Researcher: The target is thiamine phosphate synthase from Acinetobacter, possibly just one domain of it, and the binder is a nanobody.

Target sequence: TVHLKQSQLMSLHKGDLEVGVRFIAACHDAVSLQHAQQIGCDAVFVSPVKVTATHPDVSALGWDRFADLIEKCQIPVFALGGMSPDDLATAQQHGAYGLAGVRKFL

Starting nanobody: QVQLQESGGGLVQPGGSLRLSCAASGSSISGYLMGWYRQPPGKQREWVATIKTNGNPNYADSVKGRFAISRDNAKNTVYLQMNDLKPEDTAVYYCNARRGGRSSWGQGTQVTVSS

This is the structural model for those sequences.
């Protein structure tokens, strides 16, 4: 599986992705989400959902804006940014397939 | 604002089935994240299922494989098919419509699973 940063994603066009390879792209706005779908990515990470302690002044989406942002997304969405295992039900309640960035507890 | 009216609740034996309906008015549900929640006796309201505008659903672990949420945008209605019902499914079931950081709730319909 290939993971694309948003900058890498936005530099690619339909037909650029190797057939038979899975691609997951990082997205933080509607434009990048639309582009990931248009070029054939298999899934996306959407971040940041929550404010992190290290960057408390960075604007996070929150669950409501996250849900609005991904509402029309046709491919699986993983919620990213400030996640803990306890957030899975909330993420799914808001339309995400699952969580990302939670490595300690699977 | 969208207005929501649940129906289809009732008394059913364990192992039975019910189909809940949530009729919407005032706005089309086509732009809303729709969901079902429930409040068991003496407990807080808990999430049951959500369905995106494209028809993709998510379920709470306790109901996976037994419940199915669906939407019919043409009828402006959301459904919850509940199969293999258990006493712990007893609750008031609420329909929810979410858009733009705002939620609209129905009044609820009672489901009671008892022999």
């Amino acid at each position: 599986t290939v993971h694309l940063k948003q900058s890498q994603l936005m530099s690619l066009h339909k037909g650029d992705l190797e057939v038979g390879v899975r691609f997951i792209a990082a997205c933080h706005d509607a434009v990048s989400l639309q582009h990931a779908q248009q070029i054939g990515c298999d899934a996306v990470f959407v971040s940041p959902v929550k404010v992190t302690a290290t960057h408390p002044d960075v604007s996070a989406l929150g669950w409501d804006r996250f849900a609005d942002l991904i509402e029309k997304c046709q491919i699986p969405v993983f919620a990213l940014g400030g996640m803990s295992p306890d957030d899975l039900a909330t993420a799914q309640q808001h339309g995400a397939y699952g969580l990302a960035g939670v490595r300690k507890f699977l | 604002q969208v207005q929501l009216q649940e129906s289809g609740g009732g008394l059913v034996q364990p192992g039975g089935s019910l189909r809940l309906s949530c009729a919407a008015s005032g706005s089309s549900i086509s732009g809303y994240l729709m969901g079902w929640y429930r409040q068991p006796p003496g407990k807080q309201r808990e999430w049951v299922a959500t369905i995106k505008t494209n028809g993709n659903p998510n379920y709470a672990d306790s109901v996976k494989g037994r419940f199915a949420i669906s939407r019919d945008n043409a009828k402006n209605t959301v459904y919850l098919q509940m199969n293999d019902l258990k006493p712990e499914d007893t609750a008031v079931y609420y329909c929810n419509a979410r858009r733009g950081g705002r939620s609209s709730w129905g009044q609820g319909t009672q489901v009671t699973v008892s022999s």

What is the site like?

Modeller: It spans two helical stretches of the target, D64 to E71 and A89 to H94, and the loops after them, K72 to Q74 and G95 to A96. Numbering is sequential along each chain and follows no antibody scheme. All structures and outcomes here are computed, with no experiment to confirm them. Each step is compared with the template, the best design so far.

Researcher: What does K52F do in the nanobody's CDR2?

Modeller: It ranks far lower than the starting design. Lysine hydrogen-bonds to the backbone of target I70 and C73 and rests against G95. With phenylalanine, the nanobody cannot be placed reliably, plausibly because the ring has no donor for those backbone carbonyls.

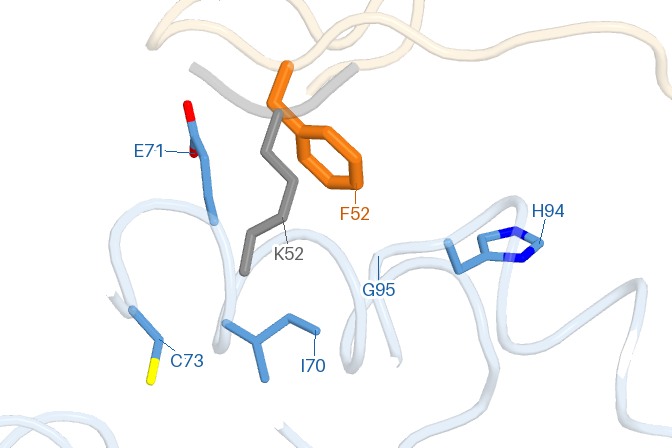
K52F is shown near target I70, C73 and G95, with the old side chain gray, the new one orange and target residues blue. These views use one predicted model apiece and draw its polar contacts as dashes; the text counts only contacts that most of the models share.

Researcher: And L33F/T53K, across CDR1 and CDR2?

Modeller: The pair is predicted to be very damaging. In the template, binder L33 lies against target H94, and binder T53 against target E71. The variant has no dependable arrangement on the target. Both replacements are larger and might crowd the interface, but their effects cannot be separated.

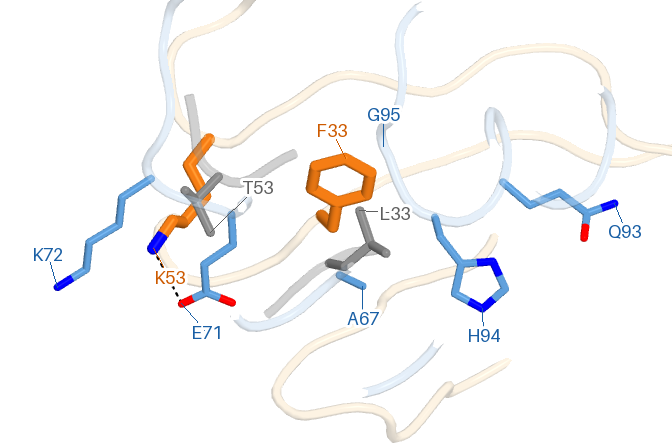
L33F/T53K is shown with target residues including E71 and H94.

Researcher: What about T53S/Y59E, both in CDR2?

Modeller: This scores far above the starting design and becomes the template. Where threonine simply leaned on target E71, serine hydrogen-bonds to it through both backbone and side chain. Binder Y59 only grazed target Q92, and the glutamate has no lasting contact. Binder T50 also gains a hydrogen bond to the Q92 backbone. The new bonds may explain the gain, but neither mutation can be credited alone.

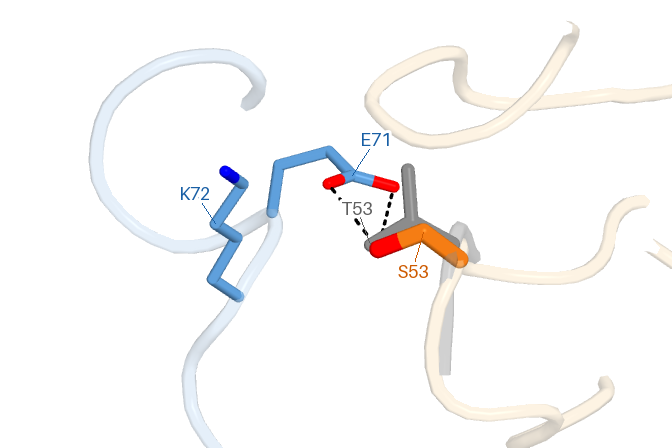
T53S is shown beside target E71 and K72.

Researcher: How does N54L fare in the same loop?

Modeller: It ranks higher and is carried forward. Asparagine hydrogen-bonded to target Q74 and the C73 backbone. Leucine gives up those bonds and lies against target K72 and Q74, while binder K52 gains a bond to the target G95 backbone. The carbon-rich stems of lysine and glutamine may suit a nonpolar neighbour.

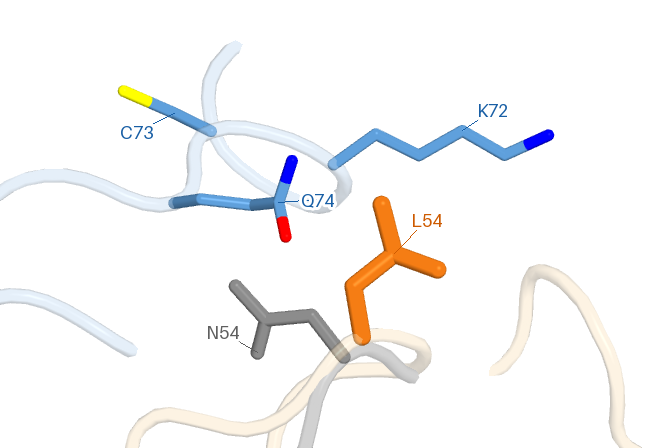
N54L is shown with target K72, C73 and Q74.

Researcher: And S53I next door?

Modeller: That is expected to be a much weaker binder. Serine was hydrogen-bonded to target E71, and with isoleucine no credible complex emerges. Losing the hydroxyl, adding bulk, or both could be responsible.

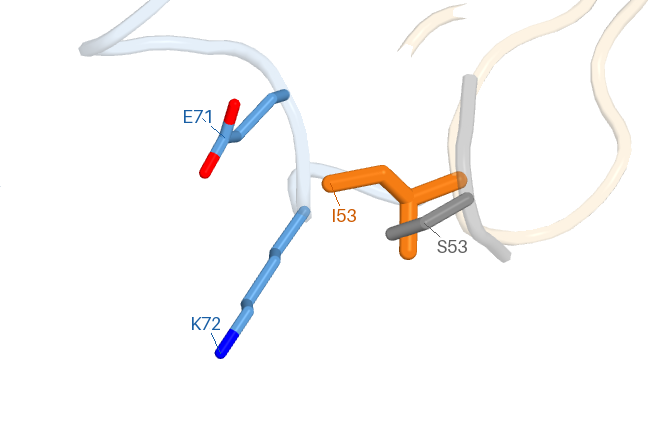
S53I is shown next to target E71 and K72.

Researcher: What happens with K52R/S103D?

Modeller: The pair ranks about level with the template, which stays. Arginine keeps lysine's bonds to the target backbone and adds one to I75, consistent with a site that welcomes a positively charged donor. Binder position 103, in CDR3, has no persistent contact either way. Binder L33 and S53 gain bonds to target E71, but framework Y37 loses its hold on target Q93 and W47 leaves target A89, so gains and losses may cancel.

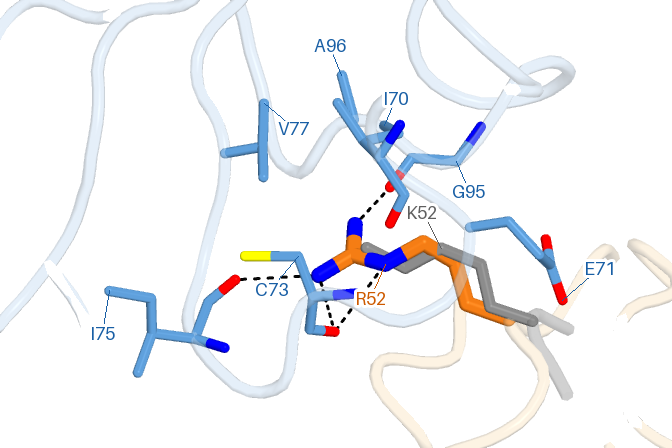
K52R is shown among target residues including I70, C73, I75 and G95.

Researcher: What does G100S do in CDR3?

Modeller: It is predicted to be tolerated, with no real gain, so glycine stays. The hydrogen bond to target D68 comes from the binder's backbone, and serine makes it too.

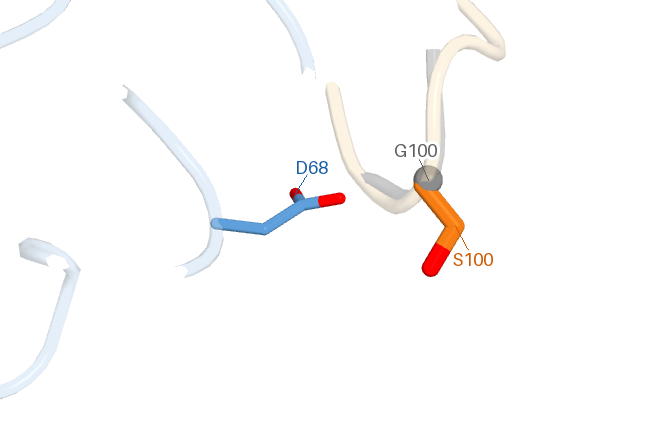
G100S is shown with target D68.

Researcher: And S53T/L54F?

Modeller: Together they are predicted to be advantageous, and this becomes the template. Threonine keeps serine's hydrogen bonds to target E71, so those bonds do not require serine. Phenylalanine covers target K72 and Q74 as leucine did, while binder W47 loses contact with target A89. The broader ring may fit that surface better, but the contacts do not explain the gain or show which mutation provides it.

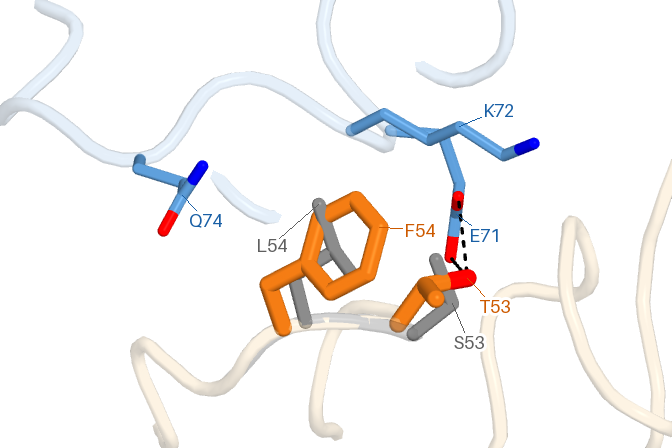
S53T/L54F is shown against target E71, K72 and Q74.

Researcher: How about Y32S in CDR1?

Modeller: The ranking is essentially unchanged, and the mutation is not kept. Tyrosine and serine each only brush target E71, which suggests the ring contributes little. Binder L33 gains a backbone hydrogen bond to E71 without evident benefit.

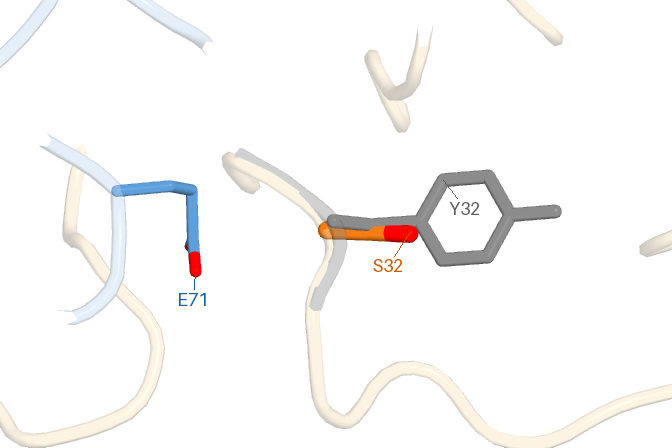
Y32S is shown near target E71.

Researcher: What about G100Y?

Modeller: It scores on a par with the template, which is retained. The backbone bond to target D68 survives, and the ring finds no contact of its own, so there seems to be spare room here.

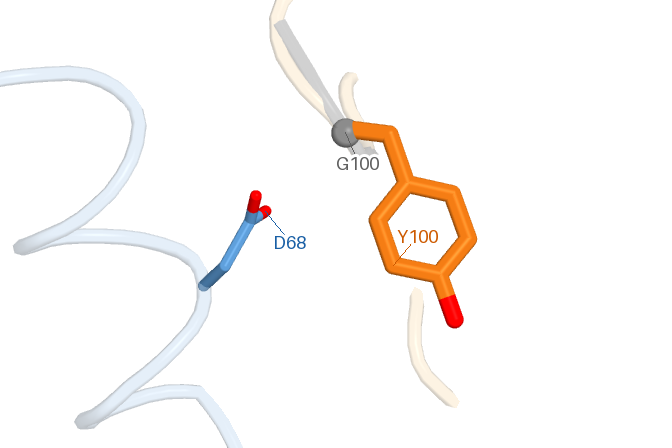
G100Y is shown beside target D68.

Researcher: What comes of T50F/F54R in CDR2?

Modeller: This step is predicted to destabilize the complex greatly. Binder T50 was hydrogen-bonded to the backbone of target Q92 and Q93, and F54 covered target K72 and Q74. The variant finds no convincing placement. A ring at 50 cannot make threonine's bonds and may not fit, though arginine at 54 could also contribute.

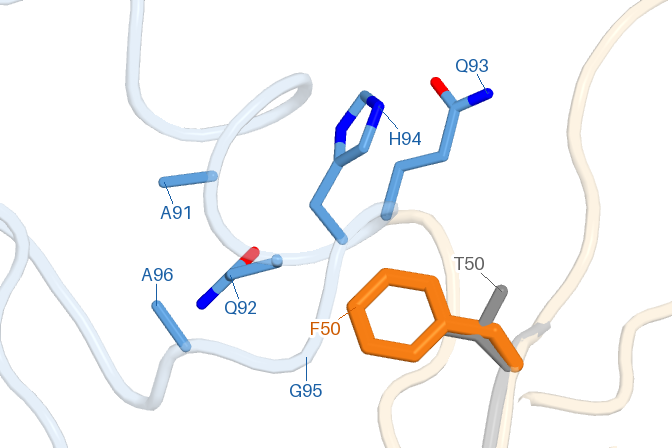
T50F is laid onto the earlier design's pose, near target Q92, Q93, H94 and G95.

Researcher: And G100D?

Modeller: It ranks much the same, leaving the template in place. Aspartate keeps the backbone bond to target D68 while bringing a negative charge close to that acidic residue. Repulsion might be expected, but no clear penalty appears.

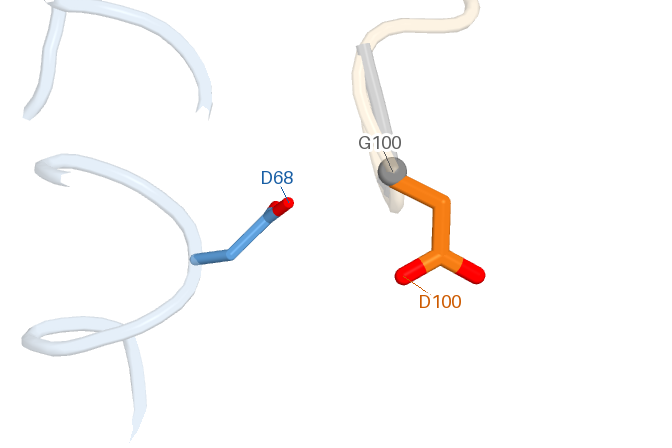
G100D is shown next to target D68.

Researcher: How does K52M compare?

Modeller: It scores far below the template. Methionine nestles against target I70, E71 and G95 just as lysine did, but the hydrogen bonds to the I70, C73 and G95 backbone disappear. A new bond from binder N56 to target G95 does not compensate. Since the packing survives, lysine's charged, hydrogen-bonding tip is probably what matters.

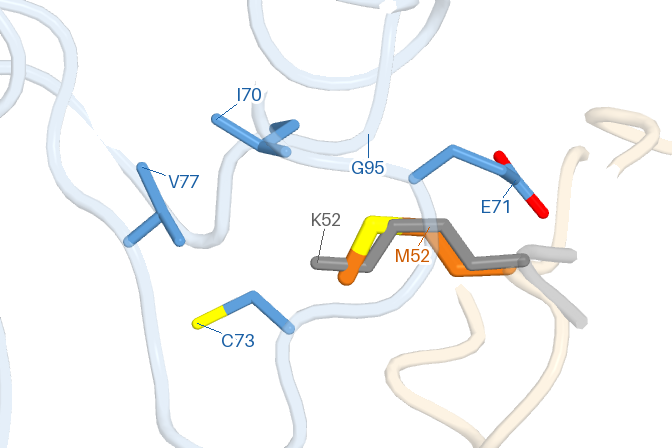
K52M is shown with target I70, E71, C73, V77 and G95.

Researcher: What about N58D, further along CDR2?

Modeller: It ranks lower. Asparagine hydrogen-bonds to the backbone of target Q92 and A96, whereas aspartate merely rests on Q92, probably because it lacks the amide donor. Binder T50 also loses its bond to target Q93, and K52 its bonds to target I70 and C73. Although binder N56 gains bonds to the target C73 and Q74 backbone, this similarly sized replacement seems to unsettle the wider network.

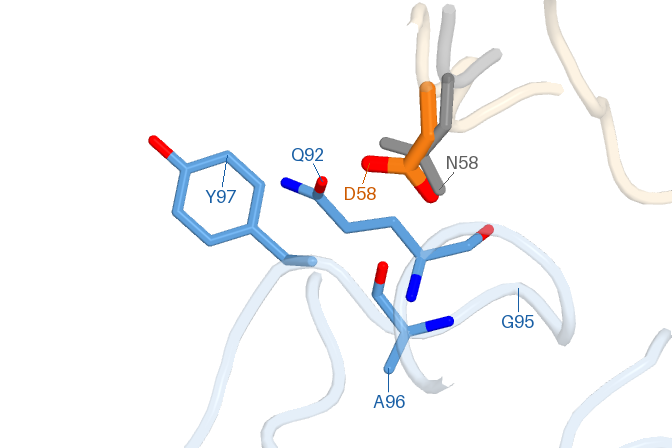
N58D is shown near target Q92, G95, A96 and Y97.

Researcher: And T50D?

Modeller: A far weaker binder is expected. Threonine bonded to the backbone of target Q92 and Q93, while the aspartate variant yields no trustworthy complex. Size alone seems an unlikely cause. More plausibly, a carboxylate is a poor substitute for a hydroxyl beside backbone carbonyls.

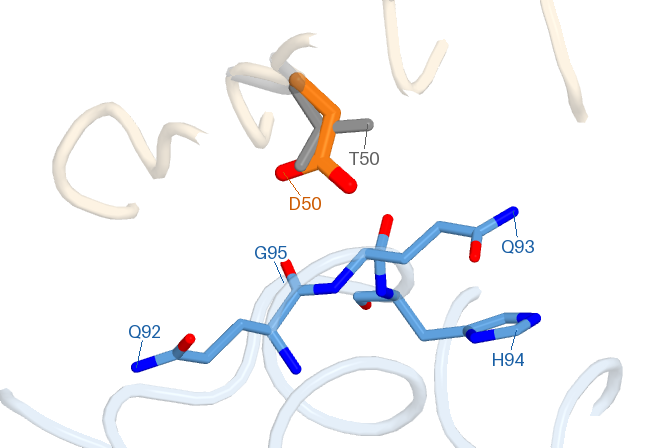
T50D is overlaid on the earlier design's pose, with target Q92, Q93, H94 and G95.

Researcher: What does T50H/G100Y give?

Modeller: It ranks far lower. Histidine bonds to the backbone of target Q92 and G95 instead of Q92 and Q93, and binder Y100 keeps the backbone bond to target D68. Despite some new packing elsewhere, binder Y37 loses its bond to target Q93, and K52 its bonds to target I70 and C73. G100Y alone was neutral on this template, so histidine is the likely cause, perhaps because its bulk shifts the interface.

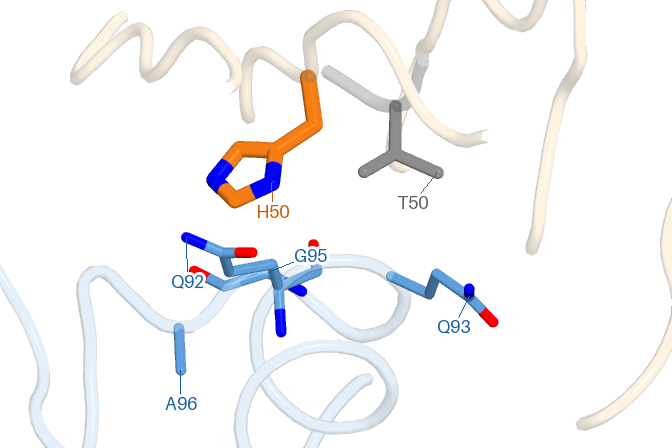
T50H is shown with target Q92, Q93, G95 and A96.

Researcher: And K52F/N58F?

Modeller: The combination is predicted to be severely damaging. It removes side chains that bond to the target backbone at I70, C73, Q92, G95 and A96, and the nanobody's position becomes uncertain. K52F alone was very damaging in the starting design, so the share due to N58F is unknown.

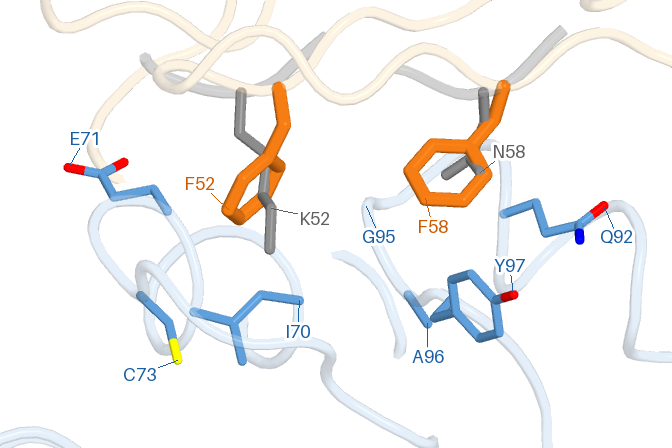
K52F/N58F is shown among target residues including I70, C73, Q92, G95 and A96.

Researcher: What about G31R/G101K, in CDR1 and CDR3?

Modeller: That scores below the template. Binder G31 skimmed target E71 and K72, while arginine holds no stable contact. Binder G101 lightly met target D64 and D68, and lysine only grazes D64. Neither new charge forms a salt bridge, and binder T53 gains packing against target E71. These contacts leave the drop unexplained.

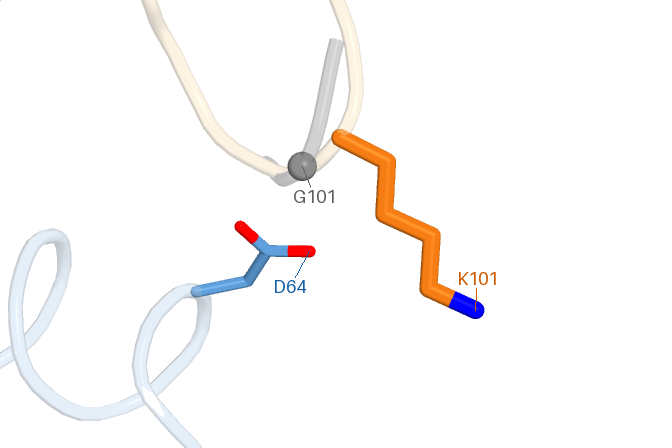
G101K is shown near target D64.

Researcher: Which design ranks highest overall?

Modeller: The one built through T53S/Y59E, N54L and S53T/L54F. Position 53 returns to threonine, so its net difference from the start is N54F/Y59E. It ranks far above the starting design, and its interface is predicted with confidence.

Final nanobody: QVQLQESGGGLVQPGGSLRLSCAASGSSISGYLMGWYRQPPGKQREWVATIKTFGNPNEADSVKGRFAISRDNAKNTVYLQMNDLKPEDTAVYYCNARRGGRSSWGQGTQVTVSS

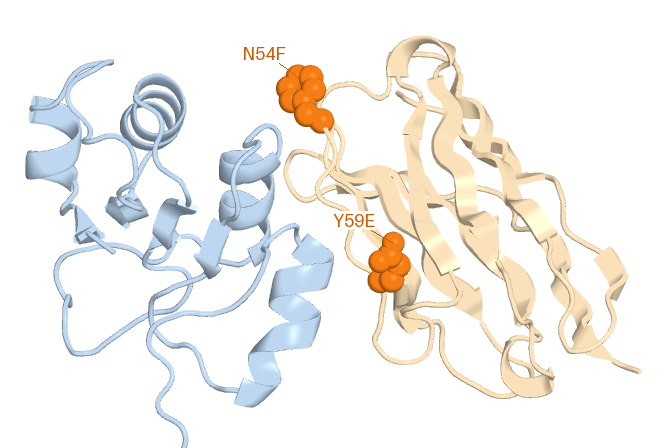
The whole final complex is shown with the target pale blue, the binder pale orange and the N54F/Y59E side chains as orange spheres.

Researcher: So what does this target want from a binder?

Modeller: The predictions favor a CDR2 that hydrogen-bonds to the target's backbone: a small hydroxyl-bearing threonine at 50, a positively charged donor at 52, and an amide at 58. Lysine serves at 52, and arginine appears tolerated. They also favor serine or threonine at 53 for target E71, and a hydrophobic side chain at 54 over target K72 and Q74. Binder E59 is in the best design, but has no steady contact or isolated effect.

Around that core, binder L33 meets target H94, framework Y37 and W47 engage target Q93, and binder R98 forms a salt bridge with target D64 and a hydrogen bond to H94. Binder position 100 works through its backbone and accepts varied side chains, and position 32 tolerates serine.

The predictions argue against bulky or acidic residues at 50, nonpolar ones at 52, isoleucine at 53 and aspartate at 58. Adding positive charges at 31 and 101 together is also disfavored, even with acidic target residues nearby.